# Side-chain swaps in a nanobody against a DUF1330 protein

Target, a DUF1330 domain-containing protein from Cytophagales: MPPTQVYYTLLVYIREGQESIYQDYENKVLPLLPKYKGKLELRLKNSITSPNHPDEIHVVSFPTIADFEAYRNDPKRLSLARLFEASVAKAVLIQGIKVDSESSG

Starting nanobody, numbered sequentially along the chain: QVQLQESGGGVVGPGGSLRLACAFSGRGASKSVIAWFRQTPGEERDFVAAISSDGDITSYGDFVEGRFTITRDNAKNTVNLQMNFLKPEDTADYYCAALRRVSDNTLERYWGQGTQVTVSS

In silico complex, binder last:
């Protein structure tokens, strides 16, 4: 059986006019994921602008919750938190596990 | 409260070296990430380097390209930034900061007063 991983879904609502700052932030912090055994499983950008929907959706995975917490506290990521604060109006973080839609048994 | 004091700034020629120091004190300082930022007039503070509370993890801004080294001595409550091969574009006010996550949604951030580095031809 493959190792059980923890999945995190992030719903990102970007501040009006702040897309470039948000992208600068993500370009600098997403490359840190492998340092903590993290993987970017999916990154979606909303193709239709709506105030009720997130602008980006990220799914990342880690072997353990501790690995995710280490990523959150990475010195570079913490040092760049101002870019996130300036560009993101709201973020929703959902922790989960992957569920197979079809099982052999 | 965390208190921070920078020192070691000055004027050097291109290719020269400077060593900045950040003296930190106060409750929680030993558990904080210490980072260096720099700022030119009219711009936001830009990330230079950071070091974890135990000193084991370091990170650098892309523009550093191996020219700077951050180190930490918790016995002396200091963090140093060794800056080599300085370029005119490194001219800025340099600030140290203490950063500590205190809950899922709360990041404490404390700043020093800054020290000026000027690289002139």
């Amino acid at each position: 059986m493959p190792p059980t991983q923890v999945y995190y879904t992030l719903l990102v609502y970007i501040r009006e006019g702040q897309e470039s700052i948000y992208q600068d932030y993500e370009n600098k912090v997403l490359p840190l994921l492998p340092k903590y055994k993290g993987k970017l499983e999916l990154r979606l950008k909303n193709s239709i602008t709506s105030p009720n929907h997130p602008d980006e959706i990220h799914v990342v995975s880690f072997p353990t919750i501790a690995d995710f917490e280490a990523y959150r506290n990475d010195p570079k990521r913490l040092s760049l938190a101002r870019l996130f604060e300036a560009s993101v109006a709201k973020a929703v973080l959902i922790q989960g596990i992957k569920v197979d839609s079809e099982s052999s048994g | 409260q965390v208190q921070l004091q920078e020192s070691g700034g000055g004027v050097v020629g291109p290719g020269g070296s400077l060593r900045l120091a950040c003296a930190f004190s106060g409750r929680g300082a030993s558990k904080s990430v210490i980072a260096w930022f720099r700022q030119t007039p009219g711009e936001e503070r830009d990330f230079v380097a950071a070091i974890s509370s135990d000193g084991d993890i370091t990170s650098y801004g892309d523009f550093v390209e191996g020219r700077f080294t951050i180190t930490r001595d918790n016995a002396k409550n200091t963090v140093n930034l060794q800056m080599n091969f300085l370029k005119p574009e490194d001219t800025a006010d340099y600030y140290c900061a203490a950063l500590r996550r205190v809950s899922d949604n709360t990041l404490e951030r404390y700043w020093g007063q800054g020290t000026q580095v000027t690289v002139s031809s």

All structures and binding outcomes here were predicted by computation, and none was measured.

## G28T, S52N and L99V

The first step swapped G to T at position 28, S to N at position 52 and L to V at position 99, and predicted binding improved. Position 28, in CDR1, had no stable contact either way, and position 52, in CDR2, only grazed target P75. In CDR3, the shorter valine kept leucine's packing against target L78 but lost that against S79. Binder S59 also gained a hydrogen bond to target D74. No single swap could be credited, and all three entered the baseline.

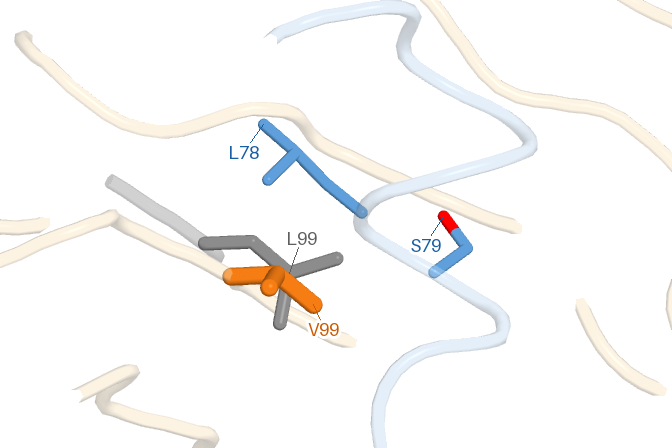
L99V beside target L78 and S79, with the old side chain gray, the new one orange and target residues blue. In every panel, a dashed line is a polar contact in that particular model; some don't hold up in repeat predictions, and the text doesn't count them.

## R109Y

Swapping R to Y at position 109, in CDR3, made the modelled interaction much weaker. Arginine had rested against target R82 and formed a salt bridge with E85. Tyrosine lay against target A81 and R82 but had no bond to E85, suggesting that packing could not replace a polar partnership. Arginine stayed.

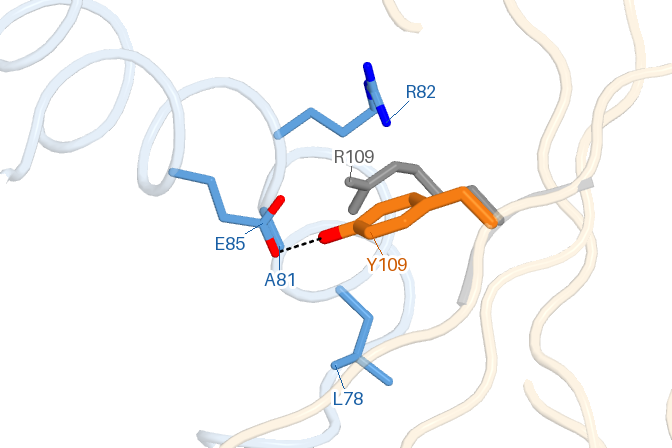
R109Y with target A81, R82 and E85.

## A35I, A50V and S59Y

With A to I at position 35, A to V at position 50 and S to Y at position 59, the design scored far below the baseline. I35, in CDR1, pressed more fully on target S79, and V50, in CDR2, still met P75. Y59 kept serine's hydrogen bonds to target K35 and D74 while spreading onto L32 and P75.

However, framework F37 lost target S79, F47 lost K76, and binder T58 lost its backbone hydrogen bond to K35. The combined bulk may have propped the surfaces apart. None of the swaps was kept.

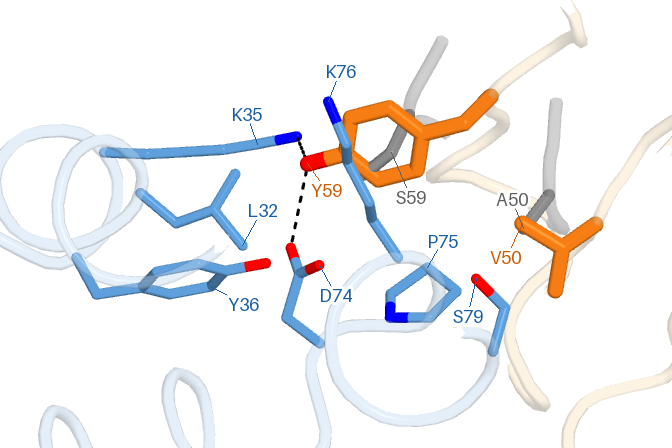
S59Y and A50V near target K35, D74, P75 and K76.

## R109H

Predicted binding was essentially unchanged by R to H at position 109. Histidine replaced the salt bridge to target E85 with a hydrogen bond and packed against A81, R82 and E85, while binder F37 picked up L80. Keeping a polar link may explain why this ring was tolerated where tyrosine was not. The baseline retained arginine.

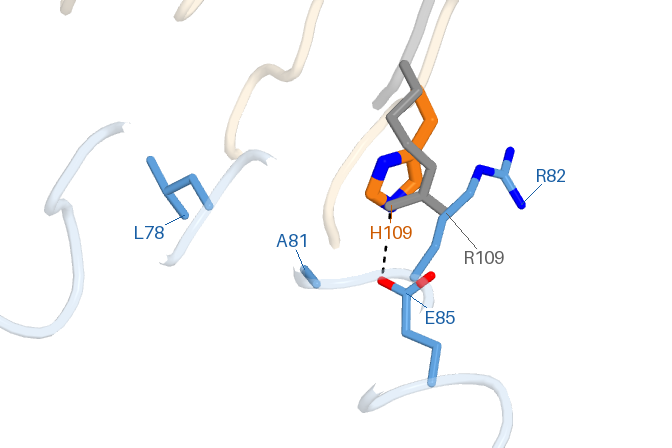
R109H with target A81, R82 and E85.

## I57D, R101F and R109L

This step combined I to D at position 57, R to F at position 101 and R to L at position 109, and predicted binding was reduced. D57, in CDR2, gained a salt bridge to target K35 but sat near the like-charged D74. In CDR3, F101 traded hydrogen bonds to target N73 and the R72 backbone for packing against R72, R77, L78 and F84, while L109 merely brushed E85.

The nanobody shifted, again losing the F37, F47 and T58 contacts just described. The cost could not be assigned to one swap, and all were dropped.

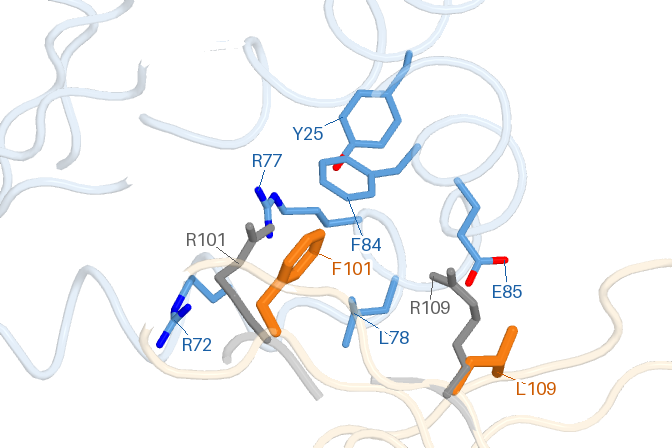
R101F and R109L near target R72, L78, F84 and E85, with the old binder laid onto the new pose.

## R109D

Reversing a charge, R to D at position 109, strengthened the modelled interaction. The salt bridge to target E85 gave way to one with R82. Arginine had placed its positive charge beside R82, so aspartate probably turned an awkward neighbor into a partner. D109 joined the baseline.

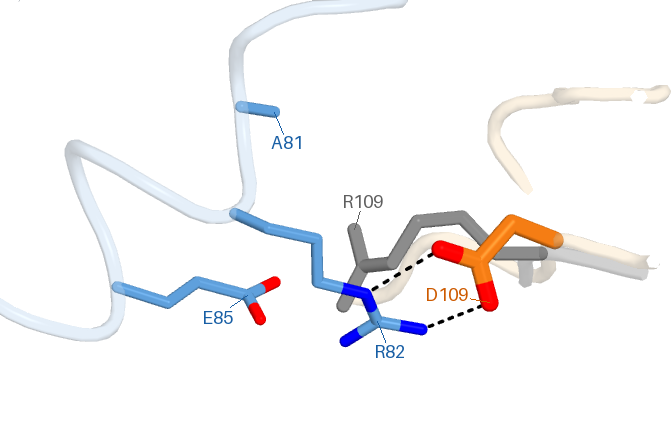
R109D with target A81, R82 and E85.

## A50D

After A to D at position 50, the nanobody was far less likely to bind, by the model. Alanine had sat against target P75, whereas the variant had no reliable placement. A proline ring offers a carboxylate no hydrogen bond, so burying the charge there was probably costly. Alanine stayed.

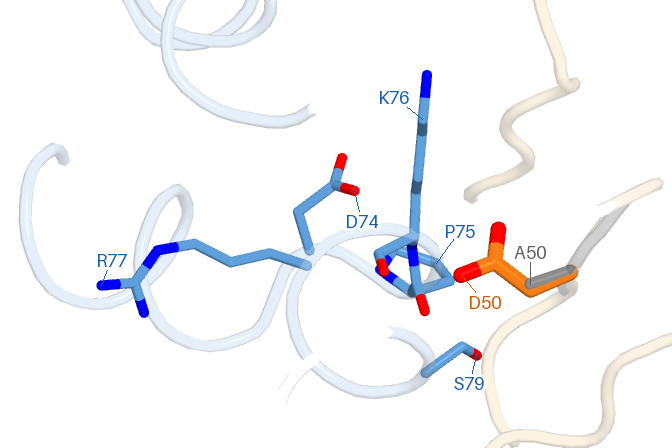
A50D near target D74, P75 and K76, with the variant laid onto the earlier design's pose.

## A50L, D104R and L107I

Swapping A to L at position 50, D to R at position 104 and L to I at position 107 sharply reduced predicted binding. No dependable complex emerged. In the baseline's CDR3, D104 formed a salt bridge with target R72 and L107 lay against A81. Arginine at 104 may have repelled R72, and leucine at 50 may have crowded P75, but these effects were not separated. The set was discarded.

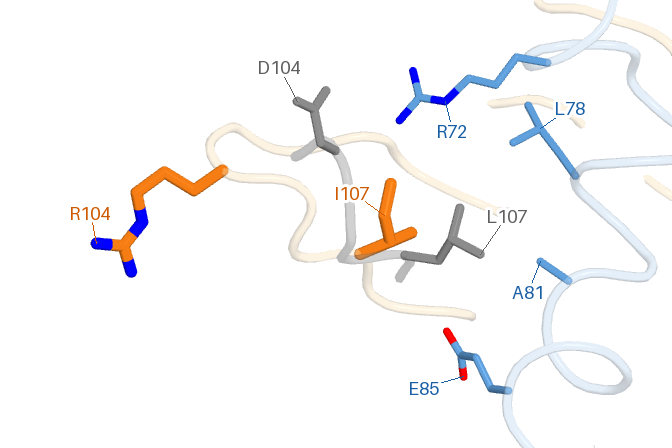
L107I and D104R near target R72 and A81, with the variant laid onto the earlier design's pose.

## N52D, S59R and D109N

A variant with N to D at position 52, S to R at position 59 and D to N at position 109 scored far below the baseline. The model could not settle on how it docked. Neutral asparagine could not preserve the salt bridge to target R82, and R59 would bring a long, positive side chain near target K35 and K76. Either might have contributed, as might the new charge near P75. The baseline stood.

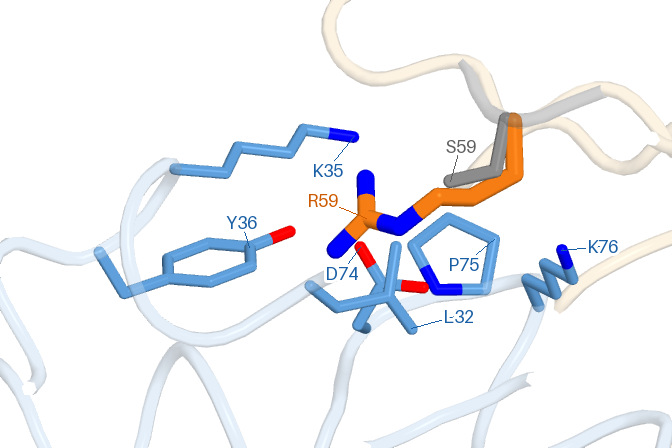
S59R near target K35, D74 and K76, with the variant laid onto the earlier design's pose.

## D109T

The modelled interaction weakened with D to T at position 109. Threonine lost the salt bridge to target R82 and found no lasting replacement. Elsewhere, binder F47 lost target S79, and R101 lost its bond to the R72 backbone. A short polar group without a charge appeared insufficient, so aspartate remained.

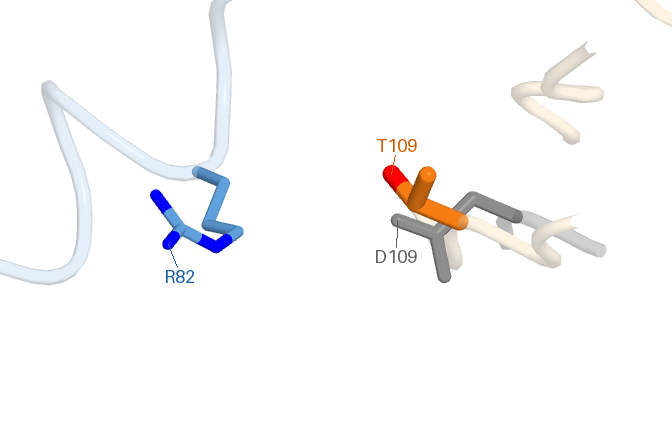
D109T beside target R82.

## S59Q

Swapping S to Q at position 59 reduced predicted binding. Glutamine kept the hydrogen bond to target D74 and the packing against K76, but lost the bond to K35. The longer side chain may have fitted this space poorly, and it was not adopted.

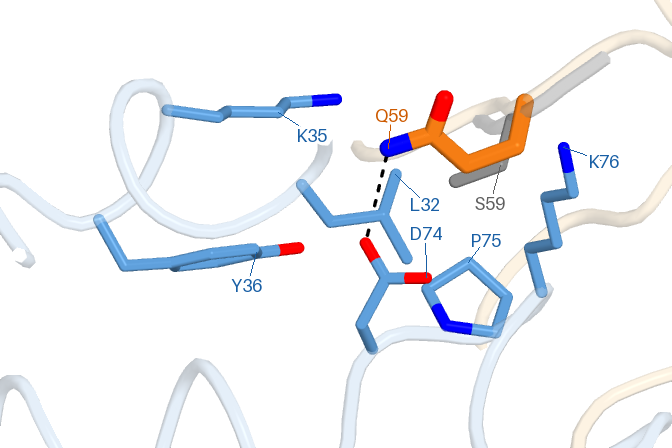
S59Q among target K35, D74, P75 and K76.

## A50N, I51N and S59L

Three CDR2 swaps, A to N at position 50, I to N at position 51 and S to L at position 59, left the nanobody much less likely to bind, by the model. Its position on the target became uncertain. A50 had packed against target P75, which I51 only skimmed, and leucine could not reproduce serine's side-chain hydrogen bonding. Added bulk and misplaced polarity were both plausible causes. None was retained.

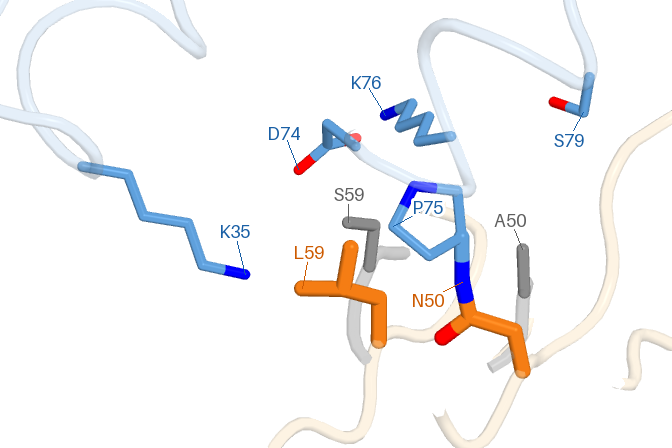
S59L and A50N near target K35, D74 and P75, with the variant laid onto the earlier design's pose.

## N52S

Reverting N to S at position 52 gave a design that scored below the baseline. Both residues made only glancing contact with target P75, so the contacts did not explain the difference. This step did isolate a predicted benefit of N52, which was kept.

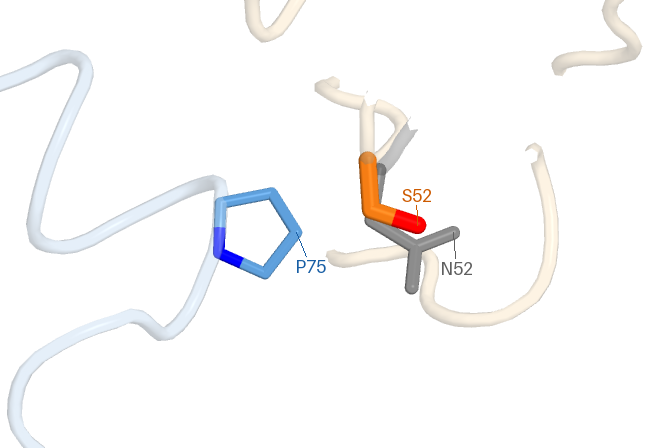
N52S beside target P75.

## D109V

Predicted binding fell steeply with D to V at position 109. Valine still touched target R82 but could not pair with its charge. As with threonine, this suggested that the salt bridge mattered more than simple contact. D109 was retained.

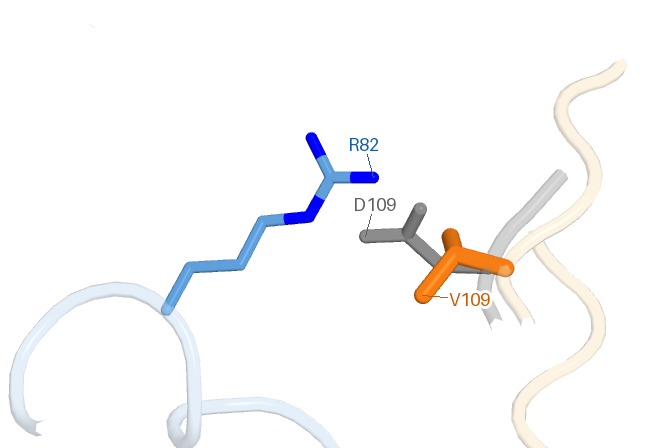
D109V beside target R82.

## R101F

On its own, R to F at position 101 greatly weakened the modelled interaction. No convincing bound arrangement remained. Although near the positive target residues R72 and R77, arginine had packed against R72 and L78 and hydrogen-bonded to N73 and the R72 backbone. Those bonds, which a phenyl ring cannot make, probably outweighed the repulsion. Arginine stayed.

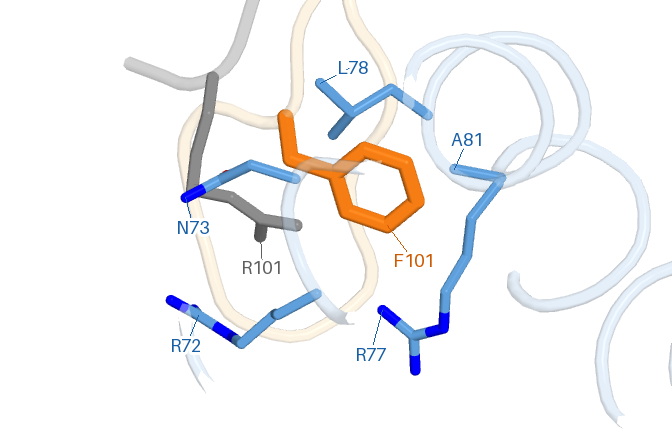
R101F near target R72, N73, R77 and L78, with the variant laid onto the earlier design's pose.

## N52Y

With N to Y at position 52, the design scored far below the baseline. The light touch on target P75 was gone, along with any trustworthy docking. The ring may have been too large for the site, though no contacts were available to confirm this. Asparagine remained.

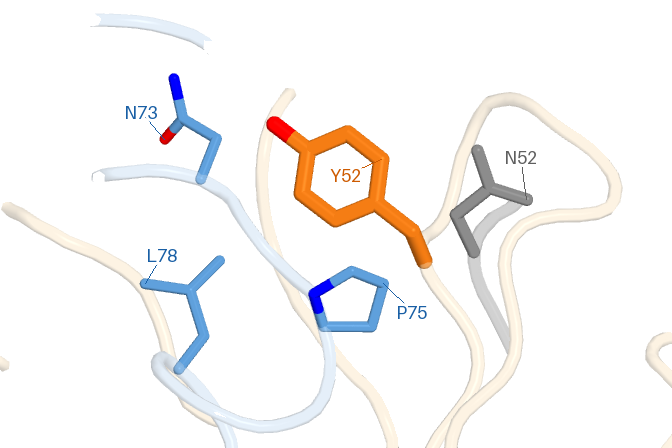
N52Y near target N73, P75 and L78, with the variant laid onto the earlier design's pose.

## S59G

Swapping S to G at position 59 improved predicted binding. Glycine gave up the hydrogen bonds to target K35 and D74 and hardly touched K76, but neighboring binder Y60 gained a backbone hydrogen bond to K76. Removing the side chain may have let the backbone approach more closely, consistent with the poorer showing of every variant carrying a larger residue here. G59 was kept.

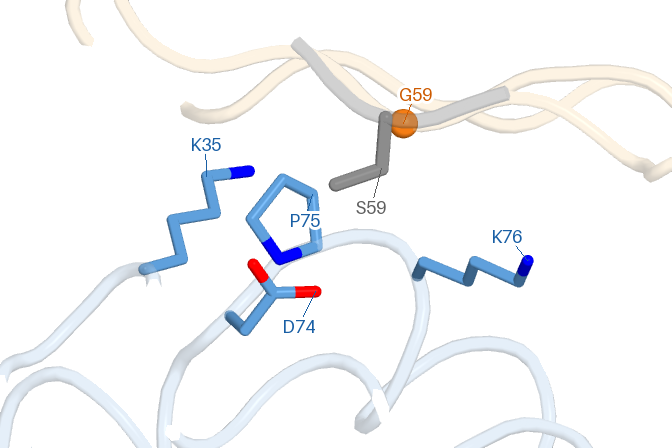
S59G among target K35, D74, P75 and K76.

## The resulting design

The best design carried G28T, S52N, S59G, L99V and R109D. It scored far above the starting nanobody, and its interface was predicted with confidence.

Final sequence: QVQLQESGGGVVGPGGSLRLACAFSGRTASKSVIAWFRQTPGEERDFVAAINSDGDITGYGDFVEGRFTITRDNAKNTVNLQMNFLKPEDTADYYCAAVRRVSDNTLEDYWGQGTQVTVSS

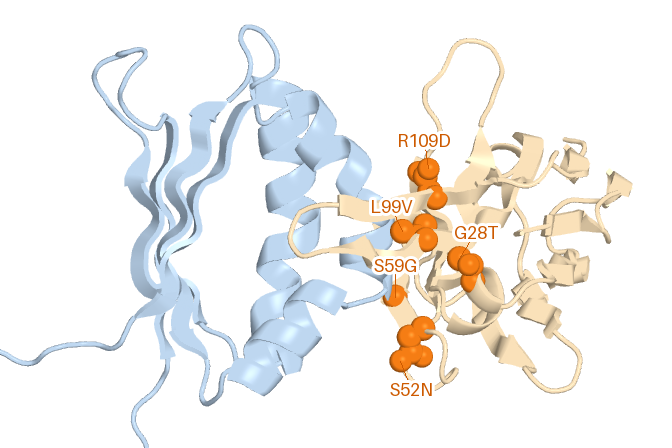
The whole final complex, with the target pale blue, the binder pale orange and side chains that differ from the start as orange spheres.

## What this target wants from a binder

The predictions favored nonpolar contact along the target's helix from P75 to A81. Binder V33, A50 and I57 surrounded P75, F37 met S79, and F47 covered K76, S79 and L80. V99 and L107 rested on L78 and A81.

Around this patch, they favored acidic partners for the target's positive residues: binder D109 for R82, D104 for R72 and D62 for K76. Of these, only position 109 was tested alone. Binder R101 was worth keeping despite its charge, apparently for its hydrogen bonding.

In CDR2, the model preferred alanine at 50, asparagine at 52 and glycine at 59, with the backbones of T58 and Y60 bonding to target K35 and K76. The changes it disfavored were a charge at 50, added bulk at 52 or 59, phenylalanine at 101, and residues at 109 that bonded to neither target R82 nor E85.